# Design review: a minibinder against Stage 0 sporulation protein A homolog

Target, Stage 0 sporulation protein A homolog: MTKGHILIVDDDKNMLKMLRMFLVDDYNVTIVDSGKLALEAVIKKTPDLILLDYMMPLFDGPHVLEIIRKREESKNVPVLFLTSVTDREKILECLSLNPQGYLVKPISREELLQRVDEVLNPLKKIL

Starting binder, 80 residues: GLSKEDKKLIKRLRKAYKKFYKEKGEEEFDEEEFNEIIDEAKDDPGELRFAIAYLIMELYDVFPDDPEVAKETKEIYKEV

In silico complex, binder last:
Amino acid sequence: MTKGHILIVDDDKNMLKMLRMFLVDDYNVTIVDSGKLALEAVIKKTPDLILLDYMMPLFDGPHVLEIIRKREESKNVPVLFLTSVTDREKILECLSLNPQGYLVKPISREELLQRVDEVLNPLKKIL
Amino acid sequence: GLSKEDKKLIKRLRKAYKKFYKEKGEEEFDEEEFNEIIDEAKDDPGELRFAIAYLIMELYDVFPDDPEVAKETKEIYKEV
């Protein structure tokens, strides 16, 4: 089986480096630090999962996700929000987009790997 | 075919590109590339909105931290 491809979108470059380190042994990982670069990455190669931060300048995570979902080729890509945002209104906004999950930073490598595996290998839970 | 709303949005975005590149740009606005991106997407409404959003974000990235550009790009983006 080929490794899953994960796109990580977060404007914090240190966070991107850390999250890539958590996942790179098990997955093919692309990191981008803006909404525009997220759109470019999706066109270049449709990922199997997007890890998406909420807080980015001007074009935040929910809006980037809405745009990604306008394309037939990328509308069904599963998304996990991974962010430090805990404001109730903002959480409800993200959940209204029906993501596969909303994860709050900080997150351990073990927890991130578990949540990513659950999204990418759902038949494993049945067995 | 482009809808009335899409034509209006594209016109506003093109005007913003021309204005900000003229006022603030070190290079000229590559309108041919802008038109190619739109033309490639124009027959699929989802692709068109994706392309418009991409061009909005590109304009912001060219002139980062400029309050006037941020305001106009945010206003246009609300219509996408």
């Amino acid at each position: 089986m080929t490794k899953g491809h994960i796109l990580i979108v977060d404007d914090d470059k240190n966070m991107l480096k850390m999250l890539r380190m958590f996942l790179v042994d098990d997955y093919n990982v692309t990191i981008v630090d803006s909404g525009k670069l997220a759109l470019e990455a999706v066109i270049k190669k449709t990922p199997d999962l997007i890890l998406l931060d909420y807080m980015m300048p001007l074009f935040d995570g929910p809006h980037v996700l809405e745009i990604i979902r306008k394309r037939e080729e990328s509308k069904n890509v599963p998304v996990l929000f991974l962010t430090s945002v805990t404001d109730r209104e903002k959480i409800l906004e993200c959940l209204s987009l029906n993501p596969q999950g909303y994860l709050v930073k900080p997150i351990s490598r073990e927890e991130l790997l578990q949540r990513v595996d659950e999204v990418l290998n759902p038949l494993k839970k049945i067995l | 075919g482009l809808s009335k709303e899409d034509k209006k949005l594209i016109k506003r975005l093109r005007k913003a590109y021309k204005k900000f590149y003229k006022e603030k740009g070190e290079e000229e606005f590559d309108e041919e590339e802008f038109n190619e991106i739109i033309d490639e997407a124009k027959d699929d409404p989802g692709e068109l909105r994706f392309a418009i959003a991409y061009l909005i974000m590109e304009l912001y990235d060219v002139f980062p931290d400029d309050p006037e550009v941020a305001k106009e790009t945010k206003e246009i983006y609300k219509e996408v």

No binding experiment stands behind this review; the structures and the outcomes alike were computed by models.

## 1. E58S and D61E

Both mutations sat on the binder's helix 3, where E58 and D61 each packed against the target's K36 and formed a salt bridge with it. E58S gave up a charge, while D61E kept the charge on a longer side chain.

The calculation favored the pair over the starting design, and both were carried forward. S58 still touched K36, and E61 now rested on K36 and hydrogen-bonded to the target's S34. The extra length of glutamate may have helped it reach S34, but the two mutations were not separated, so neither can be credited alone.

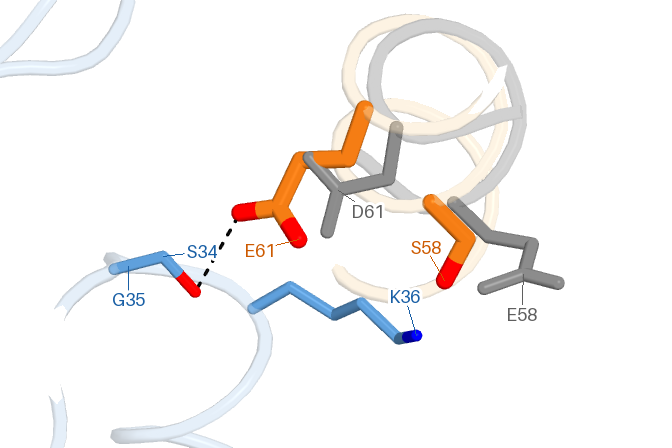
Binder mutations D61E and E58S beside target residues S34, G35 and K36, with old side chains in gray, new ones in orange and the target in blue. Here and below, any dashes link polar atoms that lie close in one sampled model; only those that persist from model to model count as bonds in the text.

## 2. E47A, Y60L and T73Y

In the running best, E47 on helix 3 packed on the target's R71 and paired with its charge. Y60, also on helix 3, lay against the target's L58 and F59, and T73 on helix 4 only grazed that same pair. This candidate replaced them with alanine, leucine and tyrosine.

The combination was strongly disfavored by the calculation, and the running best stood. The model found no reliable placement for the binder, so there are no new contacts to read. Losing the negative charge opposite R71 may have contributed, though the blame cannot be divided among the three.

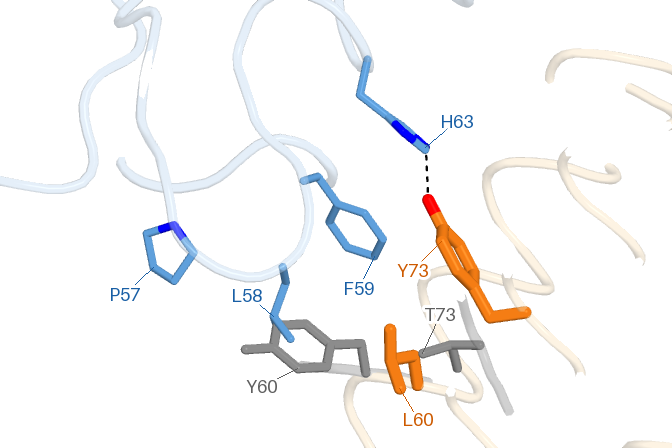
Binder mutations Y60L and T73Y near target residues P57, L58, F59 and H63.

## 3. F50Y and A53L

F50 on helix 3 was surrounded by the target's L39, I43, I67, I68 and R71. One turn along, A53 touched I67. F50Y added a hydroxyl to the ring, and A53L put a bulkier side chain where a small one had been.

Together they were expected to hurt badly, and neither was kept. The predicted complex lost its definition, leaving no trustworthy contacts. A polar group among nonpolar side chains, or extra bulk beside I67, could each be responsible; this candidate does not say which.

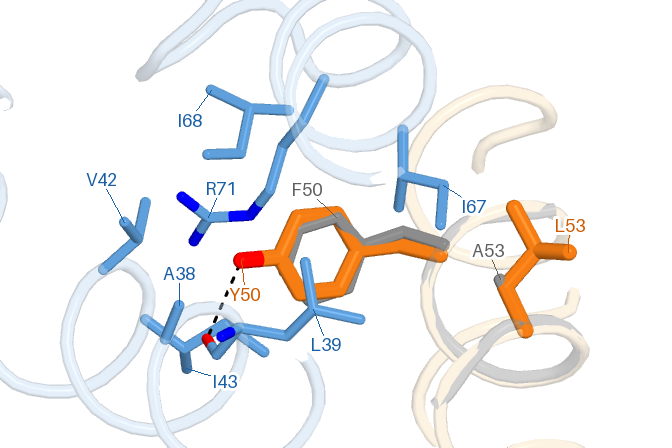
Binder mutations F50Y and A53L near target residues A38, L39, V42, I43, I67, I68 and R71.

## 4. E61R

E61, brought in by the first candidate, hydrogen-bonded to the target's S34 and packed on K36. E61R reversed the charge at this helix 3 position.

The mutation was disfavored by the calculation, plainly but not drastically, so E61 stayed. On paper the contacts looked richer: R61 kept the hydrogen bond to S34, formed a salt bridge with the target's D33 and touched K36 and L37. Elsewhere, T73 packed on F59 and Y77 hydrogen-bonded to E66. A likely cost was placing a positive charge beside K36, which is also positive.

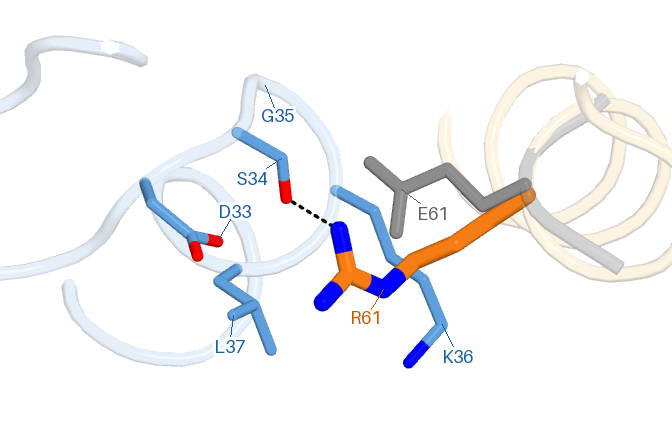
Binder mutation E61R near target residues D33, S34, G35, K36 and L37.

## 5. E47K, M57R and E61K

All three mutations put a positive charge on helix 3. E47 had paired with the target's R71, M57 had packed on G35, K36, L39 and F59, and E61 had touched K36 while hydrogen-bonding to S34.

The calculation disfavored this candidate by a wide margin, and the running best was unchanged. No dependable interface was predicted. The simplest inference is charge repulsion, since the target presents R71 and K36 here, but the separate effects of the three lysine and arginine substitutions remain unknown.

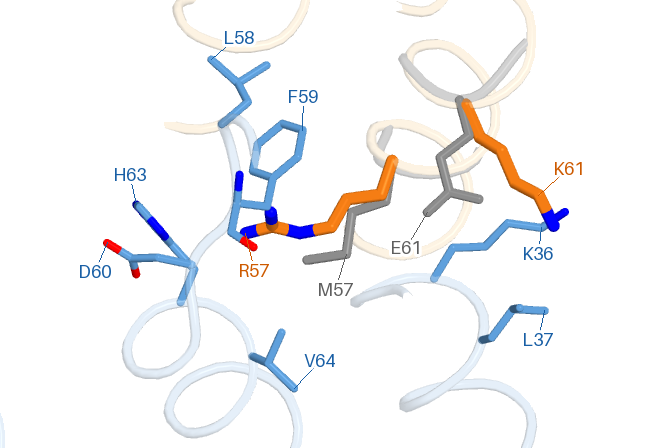
Binder mutations M57R and E61K, laid onto the earlier design's pose, near target residues K36, L37, L58, F59, D60, H63 and V64.

## 6. M57N

This candidate changed M57 alone. In the running best, its long nonpolar side chain lay against the target's G35, K36, L39 and F59; asparagine is shorter and polar.

The single mutation was expected to hurt a great deal, and M57 was retained. The model could no longer place the binder with confidence. With nothing else altered, the loss belongs to this position: asparagine probably could not replace the nonpolar contact that methionine made with L39 and F59.

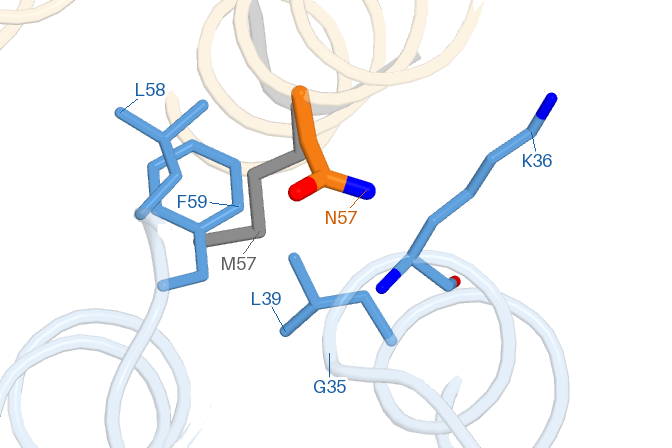
Binder mutation M57N near target residues G35, K36, L39, L58 and F59.

## 7. G46Q, F50S and S58W

Three helix 3 positions changed at once. G46 had come only marginally close to the target's K70 and R71, F50 had filled the space among L39, I43, I67, I68 and R71, and S58 had rested on K36. They became glutamine, serine and tryptophan.

The result was heavily disfavored by the calculation, and none of the three was adopted. The predicted pose was too uncertain to interpret. Swapping a large aromatic ring for a small polar serine at position 50 is a plausible contributor, but the other two changes may have added to the damage.

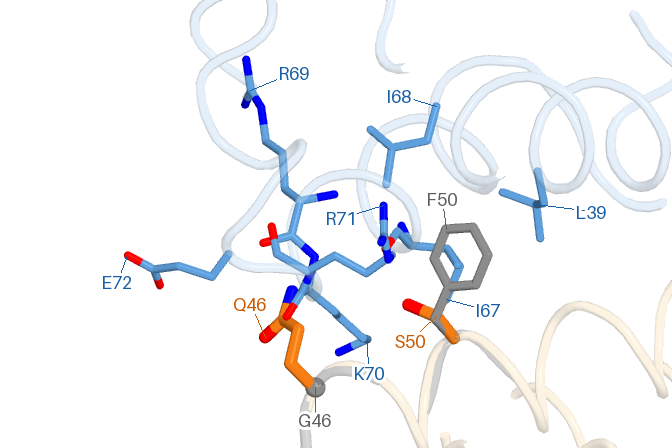
Binder mutations F50S and G46Q, laid onto the earlier design's pose, near target residues L39, I67, I68, R69, K70, R71 and E72.

## 8. E61L

Position 61 was changed again, this time alone and to a nonpolar residue. E61 had hydrogen-bonded to the target's S34 and packed on K36.

Leucine was expected to hurt severely, more so than arginine had at the same position, and E61 remained in place. L61 still touched K36 but had no hydrogen bond to S34. Leucine offers neither a charge for K36 nor a polar partner for S34, which probably explains the direction of the result, if not its full size.

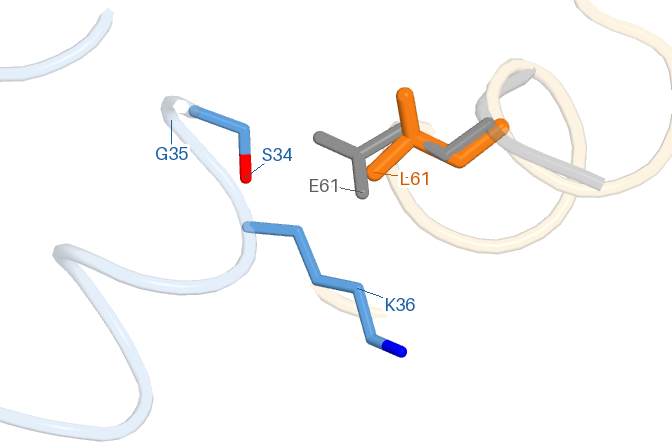
Binder mutation E61L near target residues S34, G35 and K36.

## 9. F50H

F50 was replaced by histidine with the rest of the running best intact. The phenylalanine had packed on the target's L39, I43, I67, I68 and R71. Histidine is also a ring, but a smaller and more polar one.

The calculation disfavored it strongly, and F50 was kept. No confident arrangement of the complex emerged. Because this was a single mutation, it showed that an aromatic ring alone was not enough here; the polarity of histidine probably suits these nonpolar neighbors poorly.

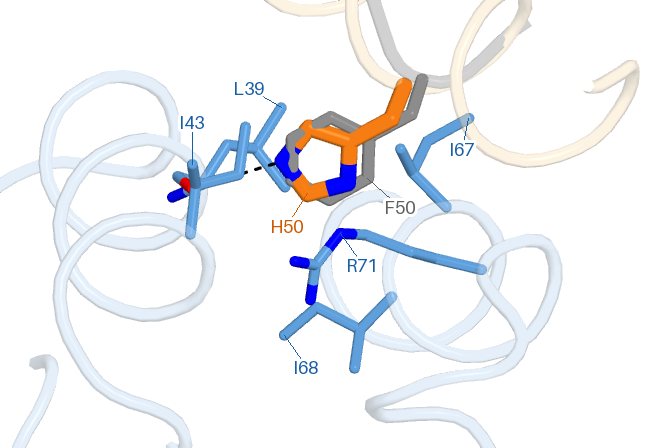
Binder mutation F50H near target residues L39, I43, I67, I68 and R71.

## 10. R49H, M57Q and T73V

R49 on helix 3 had packed on the target's K70, and M57 on G35, K36, L39 and F59. T73 on helix 4 had only skirted L58 and F59. The replacements were histidine, glutamine and valine.

This combination was expected to hurt badly, and the running best carried on unchanged. The model gave no stable picture of the interface. Glutamine is closer to methionine in length than asparagine is, but it is still polar, so M57Q is a reasonable suspect; the mixture prevents a firmer conclusion.

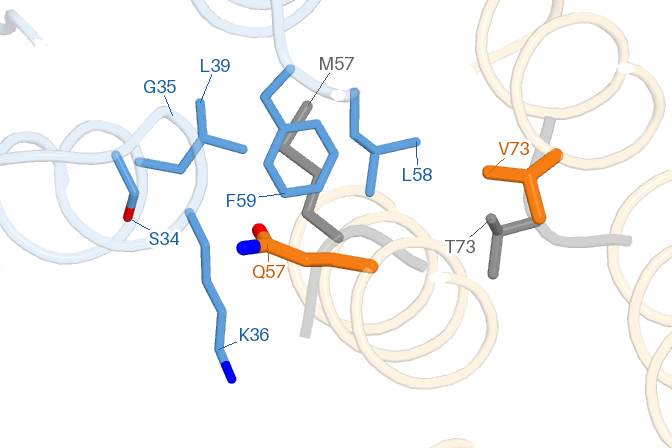
Binder mutations M57Q and T73V near target residues S34, G35, K36, L39, L58 and F59.

## 11. K74M

K74 on helix 4 had packed on the target's L58. K74M exchanged a charged side chain for a nonpolar one of similar length.

The mutation was favored by the calculation and became part of the running best. M74 touched both L58 and F59, and the neighboring T73 now packed on F59 as well. The likely reason is a better match in polarity, since a nonpolar side chain suits leucine and phenylalanine more than a charged one does.

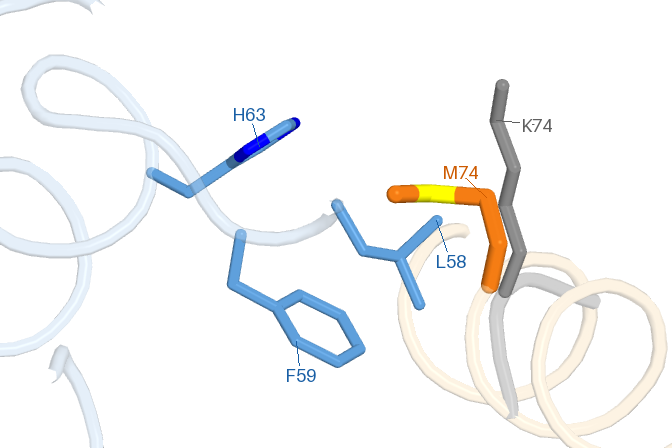
Binder mutation K74M near target residues L58, F59 and H63.

## 12. R49K and T73S

R49 had packed on the target's K70, and T73 on F59. R49K kept the positive charge, and T73S removed a methyl group while keeping the hydroxyl.

The pair was disfavored by the calculation, to a moderate degree, and neither was carried forward. The contacts do not explain why: K49 still packed on K70 and S73 on F59, while F50 additionally reached V42 and E61 formed a salt bridge with K36. The cause stays open, as does each mutation's share of it.

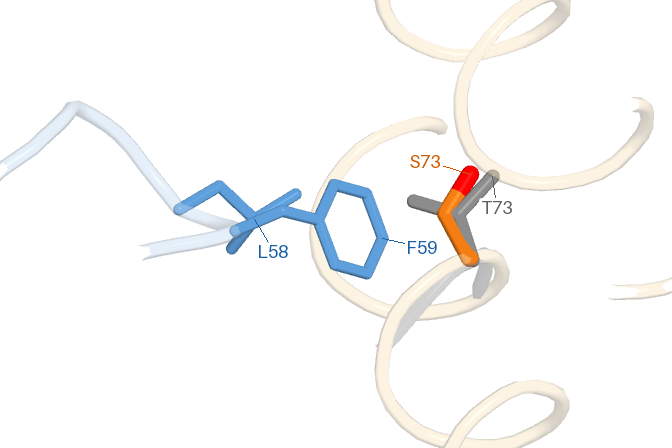
Binder mutation T73S near target residues L58 and F59.

## 13. F50N, T73I and Y77D

F50 had packed on the target's L39, I43, I67, I68 and R71, and T73 on F59. Y77 on helix 4 had covered F59, H63 and I67, with its side chain hydrogen-bonded to the backbone of H63. They became asparagine, isoleucine and aspartate.

The calculation disfavored this candidate by a large margin, leaving the running best as it was. The binder had no well-defined predicted position. Two aromatic side chains that faced nonpolar target residues had become polar or charged, a likely source of trouble, though no single mutation can be singled out.

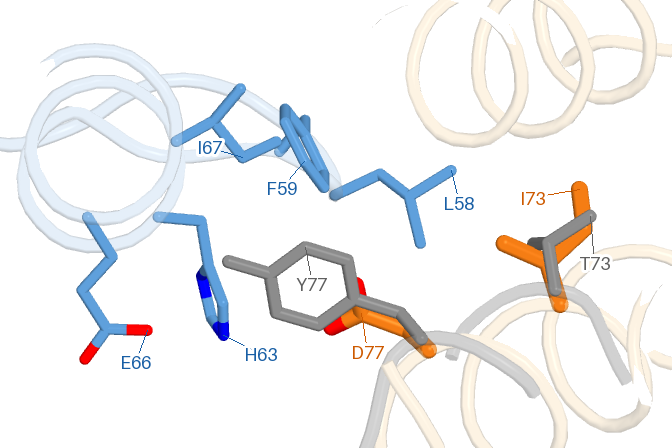
Binder mutations Y77D and T73I near target residues L58, F59, H63, E66 and I67.

## 14. T73S and Y77F

Both mutations lay on helix 4. T73 had packed on the target's F59; Y77 had packed on F59, H63 and I67 and hydrogen-bonded to the backbone of H63. Y77F removed only the hydroxyl.

The calculation was indifferent, scoring the pair level with the running best, and it was not adopted. F77 kept the packing but not the hydrogen bond, and S73 hardly met F59. Elsewhere, F50 reached V42 and Y54 no longer packed on E40. The ring's packing probably mattered more than its hydroxyl, unless the two mutations offset each other.

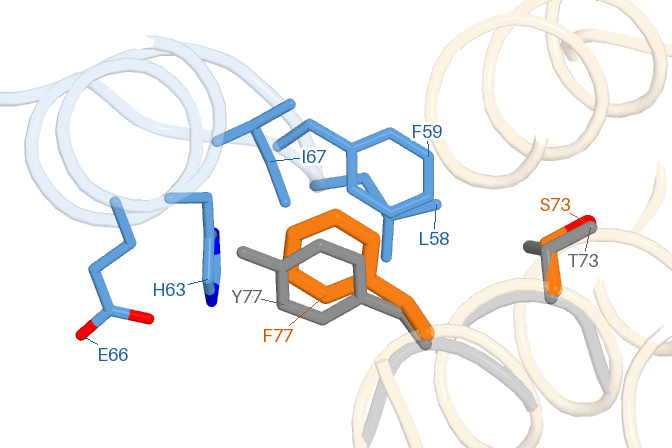
Binder mutations Y77F and T73S near target residues L58, F59, H63, E66 and I67.

## 15. N35D

N35 sat on helix 2 and had no steady contact with the target. N35D introduced a negative charge there.

It was expected neither to help nor to hurt, and N35 stayed. D35 made no steady contact either. A position this detached from the target probably has little direct influence on predicted binding.

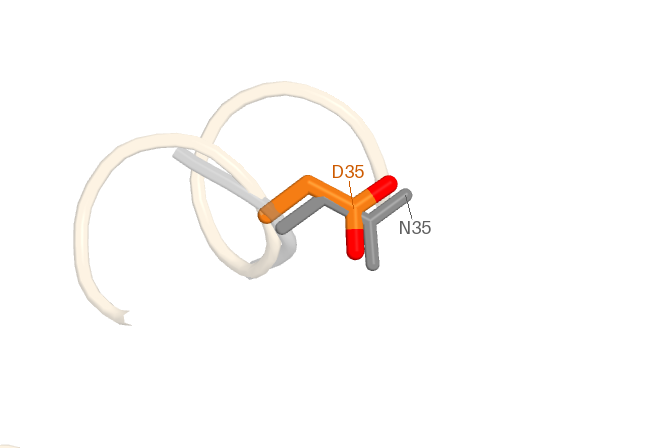
Binder mutation N35D, with no target residue close enough to be drawn.

## 16. A53G, T73S and Y77F

This candidate joined A53G to the helix 4 pair seen two candidates earlier. A53 had touched the target's I67, T73 had packed on F59, and Y77 had covered F59, H63 and I67 with a hydrogen bond to the backbone of H63.

The trio was favored by the calculation, and all three mutations entered the running best. G53 made only marginal contact with L39 and I67, while S73 and F77 kept their packing. M57 additionally reached V64, and the backbone of V80 hydrogen-bonded to K70. Since the pair alone had made no difference, A53G appears to account for the gain in this setting, perhaps because less bulk at position 53 let neighboring residues settle better.

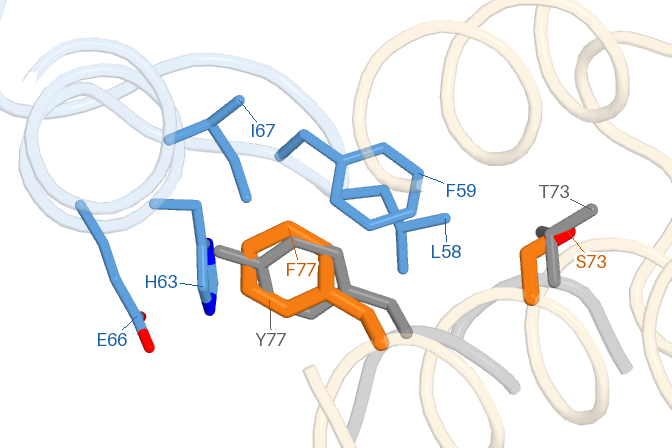
Binder mutations Y77F and T73S near target residues L58, F59, H63, E66 and I67.

## 17. I56A and F77L

I56 on helix 3 had packed on the target's F59, and the newly adopted F77 on F59, H63 and I67. Both were replaced by smaller nonpolar residues.

The calculation disfavored the pair, by a plain margin, and the running best held. A56 scarcely reached F59, and S73 lost its contact there too. L77 kept the contacts of F77, and V80 gained packing on I67. Reduced nonpolar cover over F59 is a likely reason, with the two contributions unresolved.

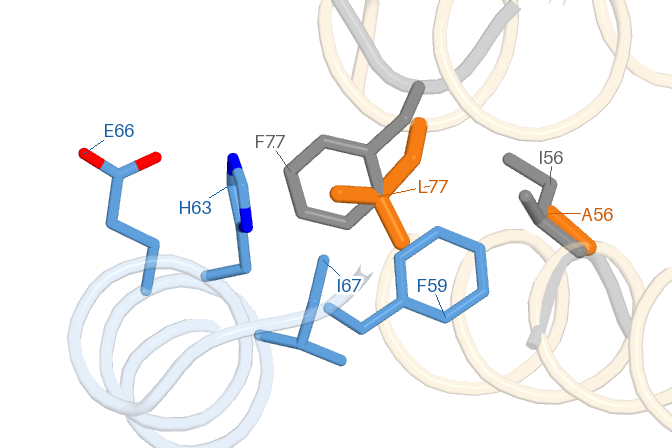
Binder mutations F77L and I56A near target residues F59, H63, E66 and I67.

## The best design and what this target wants

The overall best was candidate 16, which carried A53G, E58S, D61E, T73S, K74M and Y77F. The calculation favored it by a large margin over the starting design.

Best binder: GLSKEDKKLIKRLRKAYKKFYKEKGEEEFDEEEFNEIIDEAKDDPGELRFAIGYLIMSLYEVFPDDPEVAKESMEIFKEV

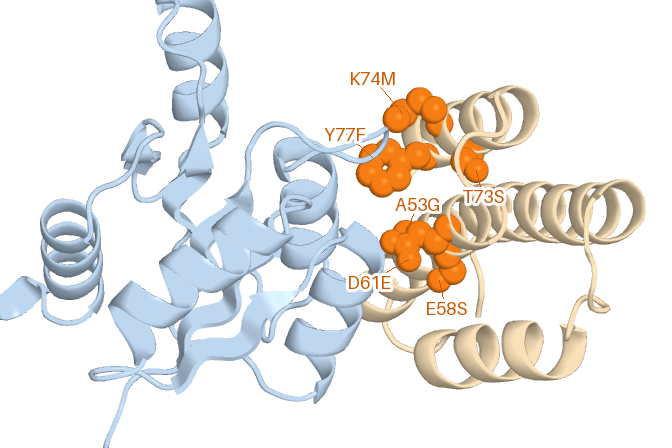
The whole final complex, with the target in pale blue, the binder in pale orange and the side chains that differ from the start as orange spheres.

The predictions favor a binder that lays helix 3 and helix 4 against the target, with nonpolar side chains at the center and matched charges around them.

On helix 3, keep F50 against the target's L39, I43, I67 and I68. Histidine failed there alone, and tyrosine, serine and asparagine appeared only in poor combinations. Keep M57 as well: asparagine alone was strongly disfavored, and candidates with arginine or glutamine fared no better. Position 53 seems to want very little bulk.

Position 61 wants a negative charge near the target's K36 and S34. Arginine and leucine were each disfavored there, and glutamate is the best-supported choice. E47 faces R71 and is worth keeping, although its replacements were never tested alone. Y54 also touches K36, L39 and E40, but it was never varied.

On helix 4, a nonpolar residue at 74 suits the target's L58 and F59. An aromatic residue at 77 is a sensible default; its hydroxyl appears dispensable. Serine is acceptable at 73 in the best design, while larger replacements appeared only in failed mixtures.

Avoid polar substitutions at 50 and 57, and avoid positive charge near K36. Do not judge a candidate by its contacts alone: E61R gained several and was still disfavored.